User: The target is the ArnR1-like winged helix-turn-helix domain-containing protein from Caldisphaera.

Target sequence: MVILVEQKKNRSRVKIYLDILETIEKEDKARLTRIMYNANIPYDRLLKYIDELKQKEIINEINDGDNRYYILTNKGKEFVKELKKIDSFLRGFGLSL

Starting binder: DDEDEEEDEEDYEAIFIKLRAAKTVVDIIKKQAEKEGDPKKRKKLLKIADKLLAKIVRKVAKKMLKKVFKLFGDDDDDDDDEDDD

Predicted starting complex, target first:
Amino acid sequence: MVILVEQKKNRSRVKIYLDILETIEKEDKARLTRIMYNANIPYDRLLKYIDELKQKEIINEINDGDNRYYILTNKGKEFVKELKKIDSFLRGFGLSL
Amino acid sequence: DDEDEEEDEEDYEAIFIKLRAAKTVVDIIKKQAEKEGDPKKRKKLLKIADKLLAKIVRKVAKKMLKKVFKLFGDDDDDDDDEDDD
């Protein structure tokens, strides 16, 4: 078993979504820079994913003074739950998203 | 309101039936590998079994993902999934 860090860059789109959303879930609310770092996504790409997730109402943007944060909506919490089920299913067969 | 049929559960049931059938095929191939005395041929058969299972499991997962994205407002079929050349 070898874990190669470079192969994380070739993640599926769904895996990228899950990485973003898990970061937001874990931190309760998350700044873009935190998401970018933890999900390992270039800023310009992250903005596209954030826009999509906002449009689908999976995340909301909230402002706290000068700081902008993202949180999961109730819909987003269920979306993450369903994605985690599929990830667990795949892991049961030794696969990954 | 609850009188409608449980189509979502039927879809998952169909998916799991297909997965069980695929697992059965994989088990048959693994039984063939068990009878194979050449370690190189045995390893090749096990790789074939793993590849078949992985392909089917990923196909099932793709269907599950499509359903999840449909539920959450990605209204589906704005593209040509069925027109792979």

Expert: All structures and binding effects here are model predictions, with no assay behind them.

User: After L53->M, is the binder predicted to bind more or less avidly?

Expert: Apparently neither. Methionine rests against the target's F93 just as leucine does, so a similarly sized hydrophobic side chain seems to serve. The starting binder remains the current lead.

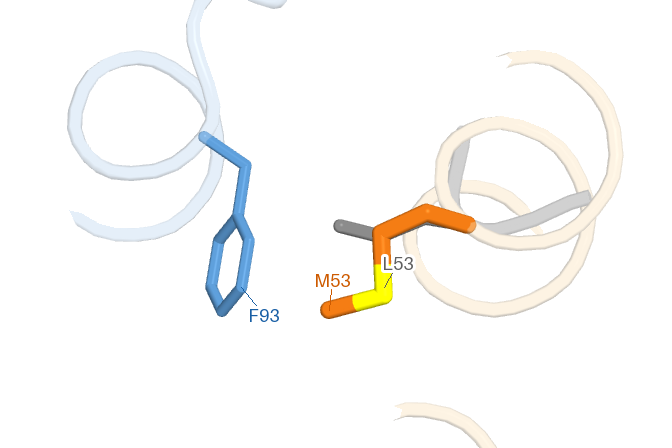
L53->M beside the target's F93, with the old side chain gray, the new one orange and target residues blue. Dashes in these pictures mark polar contacts in a single prediction; the discussion ignores those that don't recur across predictions.

User: True or false: the L65->A mutant binds less tightly than the current lead.

Expert: True, far less tightly by prediction. Leucine on the binder's second helix meets the target's V14, I86 and L97. The mutant cannot be placed reliably; alanine is probably too short to fill that hydrophobic patch.

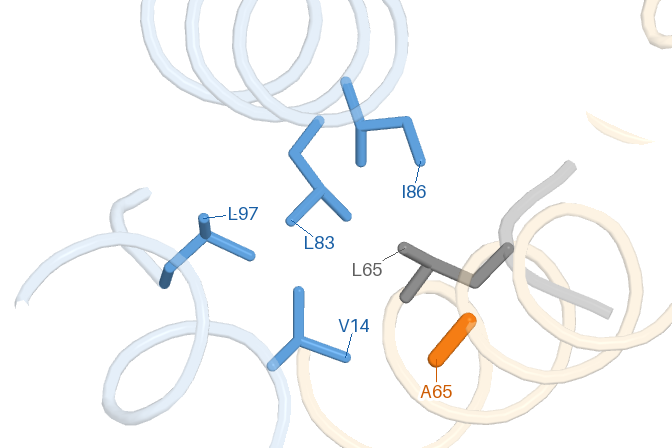
L65->A with the target's V14, L83, I86 and L97.

User: How does a mutant with R58->Y, D74->M, D75->I and D80->S rank?

Expert: Above the current lead in predicted binding, so all four mutations carry forward. In the binder's loop, M74 trades a salt bridge with the target's K56 for nonpolar contact with Y17, K56, I58 and F79, while neighboring G73 gains a backbone hydrogen bond to K56. Y58 keeps arginine's contacts with the target's L95 and S96 backbone and adds L90. Positions 75 and 80 make no lasting contact. Extra hydrophobic burial may explain the gain, though no mutation is isolated.

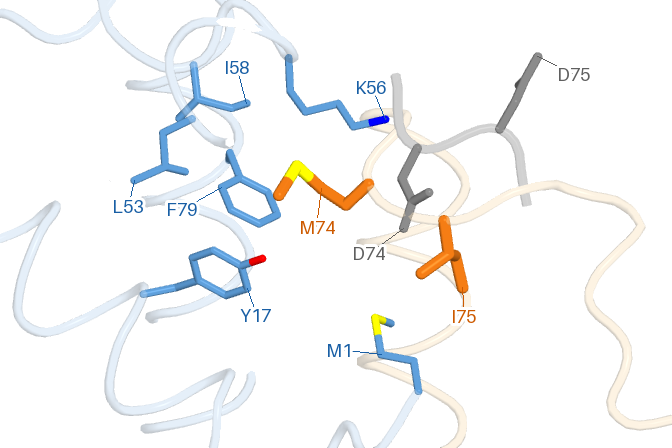
D74->M and D75->I near the target's Y17, K56, I58 and F79.

User: Does combining F16->L, V68->I, F69->M and F72->M give less or more avid binding?

Expert: Less avid, the model predicts. Binder position 16 lets go of the target's F89, position 69 loses V14, and position 72 loses E82, while I68 keeps valine's partners, F79 and E82. The replacements probably cover less surface than the aromatic rings, but the blame cannot be divided.

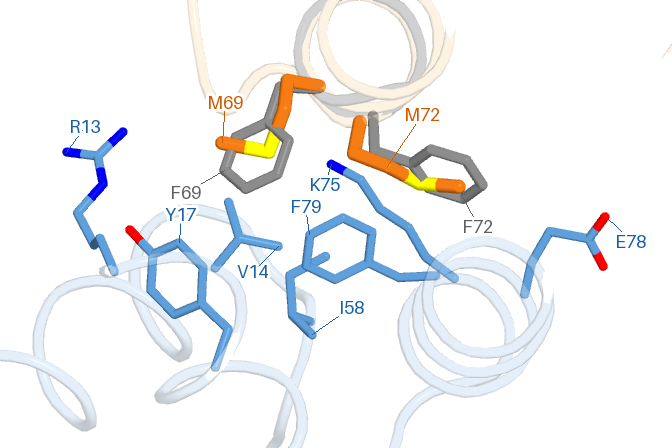
F72->M and F69->M near the target's V14, Y17, K75, E78 and F79.

User: Suppose we swap in M64->I, K66->M, F69->I and M74->F. Is that an upgrade?

Expert: No, a large predicted downgrade, with no dependable binding arrangement. The current lead's M64 touches the target's I86 and F89, its F69 and M74 share Y17 and F79, and its K66 has no regular partner. Shape may matter beyond hydrophobicity, but the culprit is unclear.

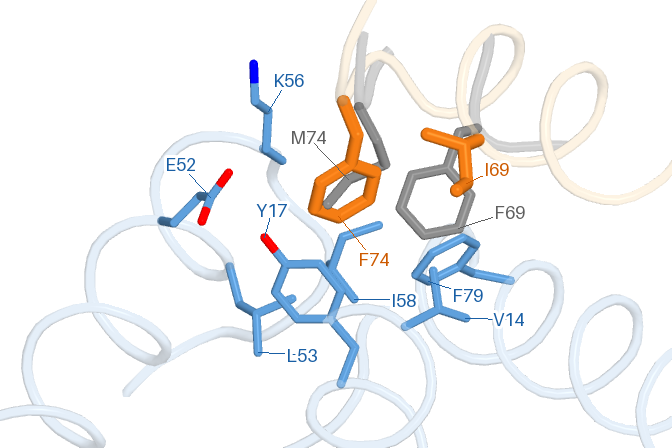
M74->F and F69->I near the target's V14, Y17, K56, I58 and F79.

User: After L19->F, is binding more or less avid?

Expert: More avid, the prediction suggests, and this mutant becomes the current lead. On the binder's first helix, position 19 touches the target's F89 and F93 both before and after; a ring plausibly fits those aromatics more fully than leucine. Elsewhere, binder D76 gains a salt bridge to K56, and binder A61 leaves F89.

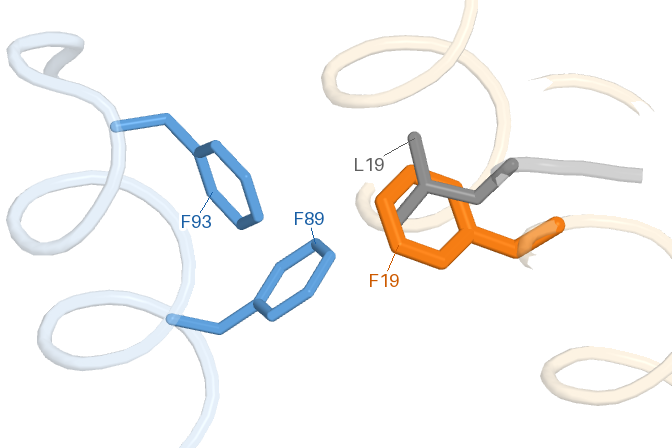
L19->F beside the target's F89 and F93.

User: True or false: F16->W, V60->T, F69->K and G73->Q together weaken binding.

Expert: True, and the predicted loss is large. Binder W16 and T60 still meet the target's F89, and Q73 keeps the backbone bond to K56. But K69 abandons Y17 and F79 and only grazes V14, while binder M64 and F72 also lose contacts. Putting a charge in a hydrophobic site is the likeliest cause, though it is not tested alone.

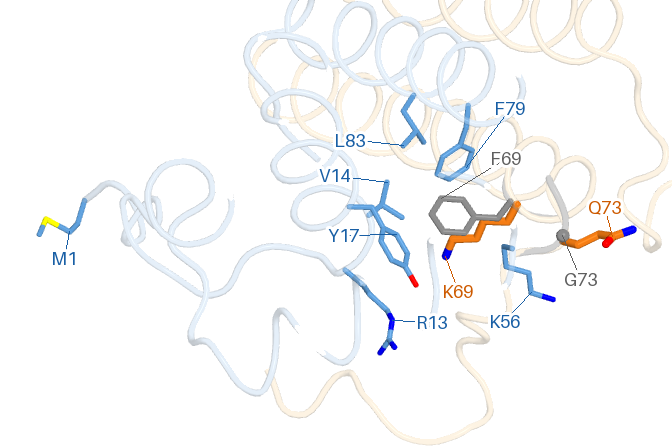
F69->K and G73->Q near the target's V14, Y17, K56 and F79.

User: Where does a mutant with F16->L, F19->V, M64->I and F72->I rank?

Expert: Far below the current lead in predicted binding. Binder L16 and V19 retain their partners with smaller side chains, and I64 loses the target's F89. I72 gives up the target's E78 and E82 while picking up I58. Together, these mutations probably leave a looser fit.

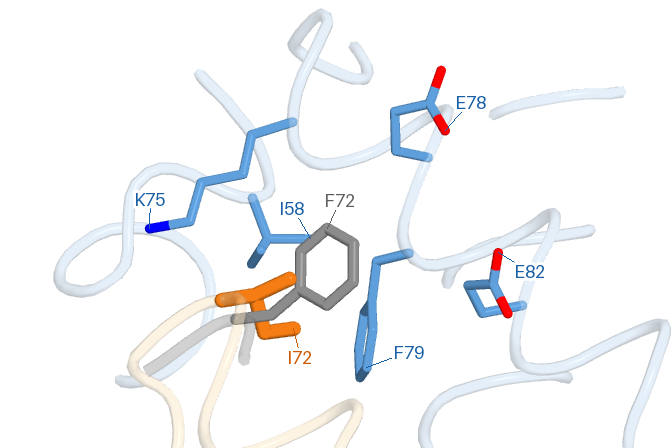
F72->I among the target's I58, K75, E78, F79 and E82.

User: With V60->I, F72->E, I75->V and D76->I, is binding less or more avid?

Expert: Much less avid, as modelled. Binder E72 forms a salt bridge with the target's K75 but loses E78 and E82, acidic residues that may repel it. I76 forfeits the K56 bridge, I60 stays on F89, and V75 remains unengaged. The new charge pair does not rescue the combination.

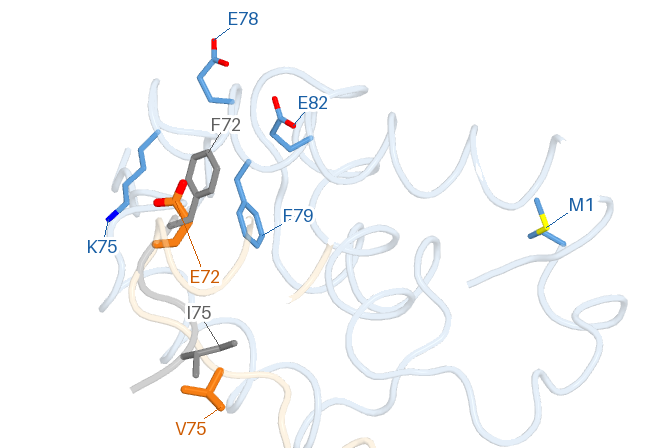
F72->E and I75->V with the target's K75, E78, F79 and E82.

User: Would L65->N, V68->L, F69->L and F72->R be an upgrade?

Expert: No, a steep predicted downgrade, and the model finds no convincing placement. These binder positions normally cover the target's V14, Y17, F79 and I86. Polar asparagine is a suspect, given alanine's result at 65, but any of the mutations could contribute.

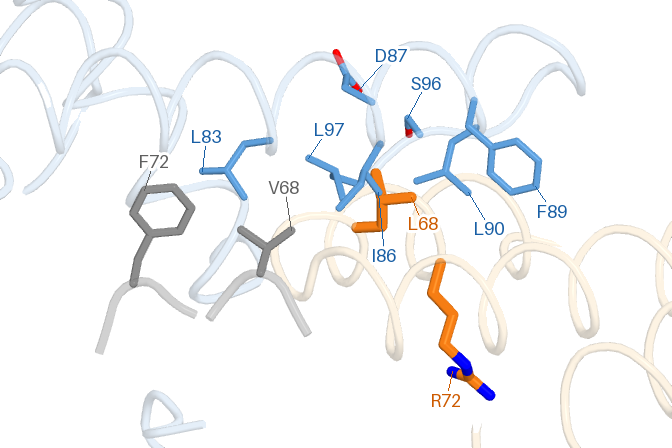
F72->R and V68->L, with the mutant overlaid on the earlier pose, near the target's I86, F89, L90 and L97.

User: After F69->H alone, is binding more or less avid?

Expert: Far less avid, the model indicates. Histidine keeps the target's F79 but loses V14 and Y17, and the binder shifts position. A smaller, more polar ring apparently cannot replace phenylalanine in this hydrophobic site.

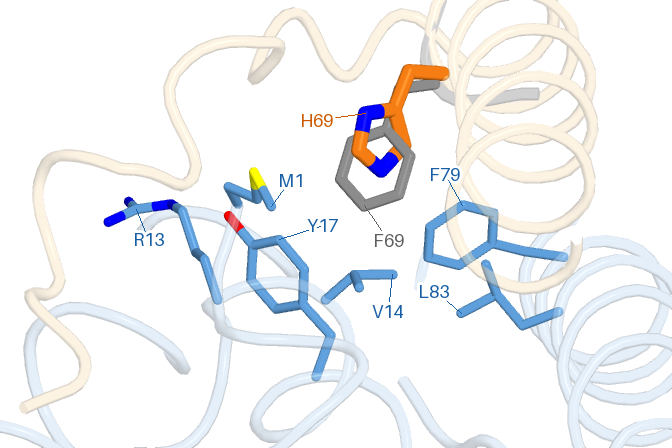
F69->H near the target's V14, Y17 and F79.

User: True or false: E82->N in the binder weakens binding.

Expert: False; predicted binding is roughly equal. Neither side chain at this loop position holds on to the target, which probably explains the indifference. The current lead stays.

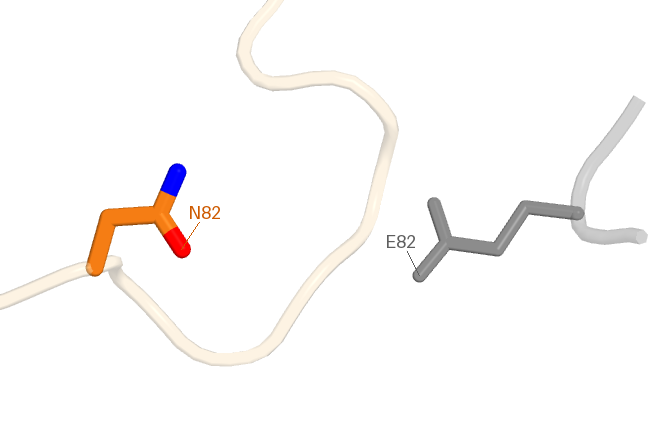
E82->N, with the old binder overlaid on the new pose and no target residue close enough to show.

User: How does A61->L rank?

Expert: Far below the current lead, by prediction. Leucine touches the target's L90 as alanine does, but binder F16 and V57 lose F89, and binder L53 loses F93. The added bulk seems to wedge those surfaces apart.

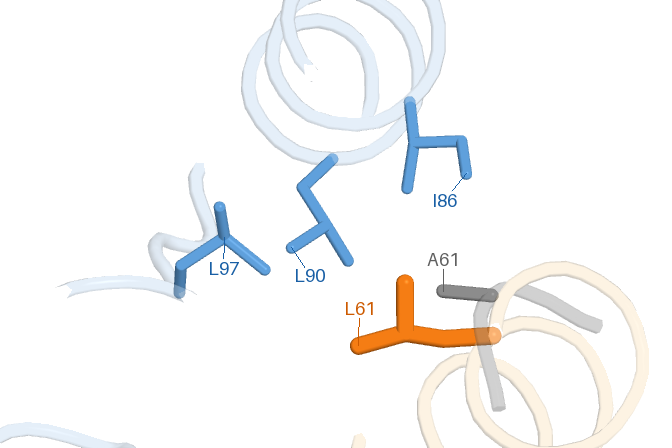
A61->L near the target's I86, L90 and L97.

User: Does the L53->S mutant bind less or more avidly?

Expert: Much less avidly, it is predicted. Serine loses leucine's contact with the target's F93, and binder F16 slips off F89. Since methionine is tolerated, this position appears to need hydrophobic reach.

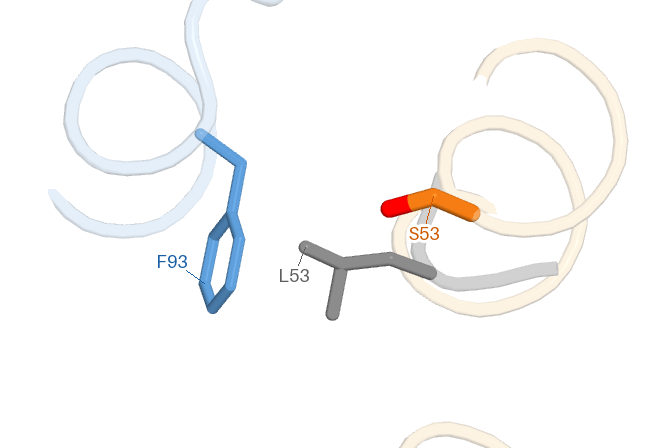
L53->S beside the target's F93.

User: Suppose we swap in G73->D. Is that an upgrade?

Expert: No, more of a wash in the prediction, so it is not kept. The hydrogen bond to the target's K56 survives, as expected of a backbone interaction. Binder D76 loses its K56 bridge and M64 its F89 contact, without evident cost.

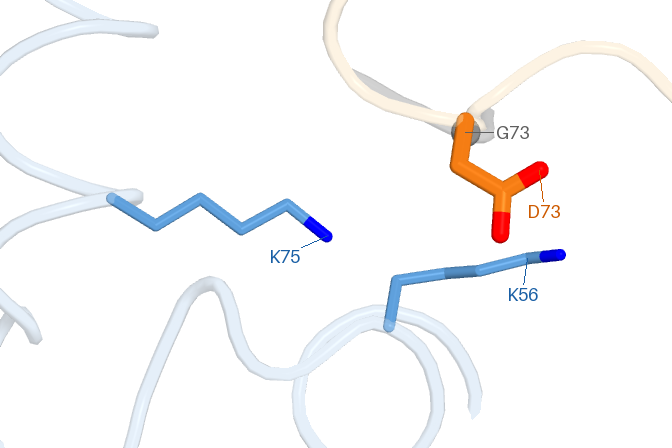
G73->D near the target's K56 and K75.

User: After F72->Y, is binding more or less avid?

Expert: Neither; predicted binding looks unchanged, and the current lead stays. Tyrosine loses the target's E82 but keeps K75, E78 and F79, including the backbone bond to K75. Those charged neighbors may accommodate the hydroxyl while the ring does its former job.

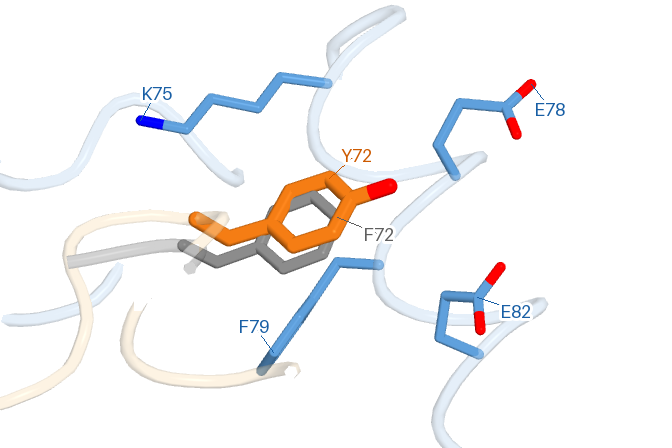
F72->Y among the target's K75, E78, F79 and E82.

User: True or false: the F69->W mutant binds less tightly.

Expert: False; the two are computed to be about equal, and the mutation is not kept. Unlike histidine, tryptophan preserves contact with the target's V14, Y17 and F79, suggesting that a large hydrophobic ring is what counts.

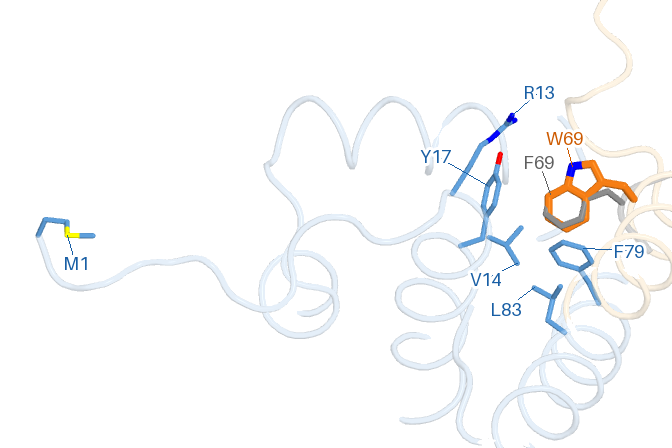
F69->W near the target's V14, Y17 and F79.

User: Which design is best overall?

Expert: The one carrying L19->F, R58->Y, D74->M, D75->I and D80->S, which is predicted to bind far better than the start.

Final binder: DDEDEEEDEEDYEAIFIKFRAAKTVVDIIKKQAEKEGDPKKRKKLLKIADKLLAKIVYKVAKKMLKKVFKLFGMIDDDDSDEDDD

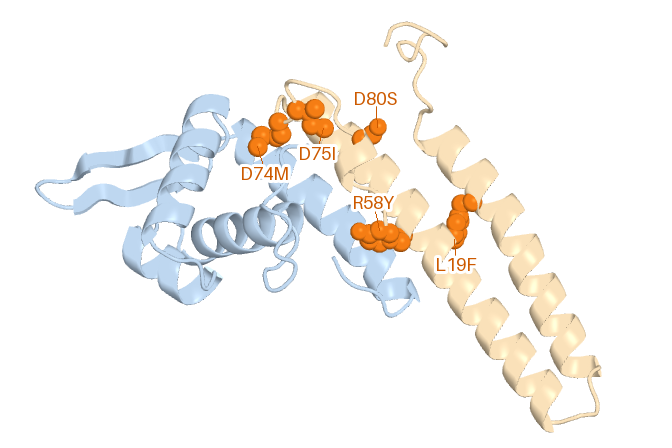
The final complex, with the target pale blue, the binder pale orange and side chains changed from the start as orange spheres.

User: What does this target want from a binder?

Expert: The predictions favor a closely fitted hydrophobic face. Around the target's F89, F93 and L95, the binder supplies F16, F19, L53, A54, V57 and V60. Phenylalanine beats leucine at 19, and 53 accepts leucine or methionine. Binder A61, facing L90, appears to need a small side chain, while M64 and L65 cover I86, with leucine's bulk favored at 65.

Around the target's Y17 and F79, the predictions favor phenylalanine or tryptophan at binder position 69 and phenylalanine or tyrosine at 72. Binder V68 and M74 complete that patch, though neither is tested alone. The binder's backbone at 73 bonds to the target's K56, whereas the D76 salt bridge seems dispensable.

The predictions argue against shrinking binder positions 53 or 65, crowding 61, or making 69 polar. Every combination that removes the ring at 72 also fares worse, so the safer choice keeps it aromatic.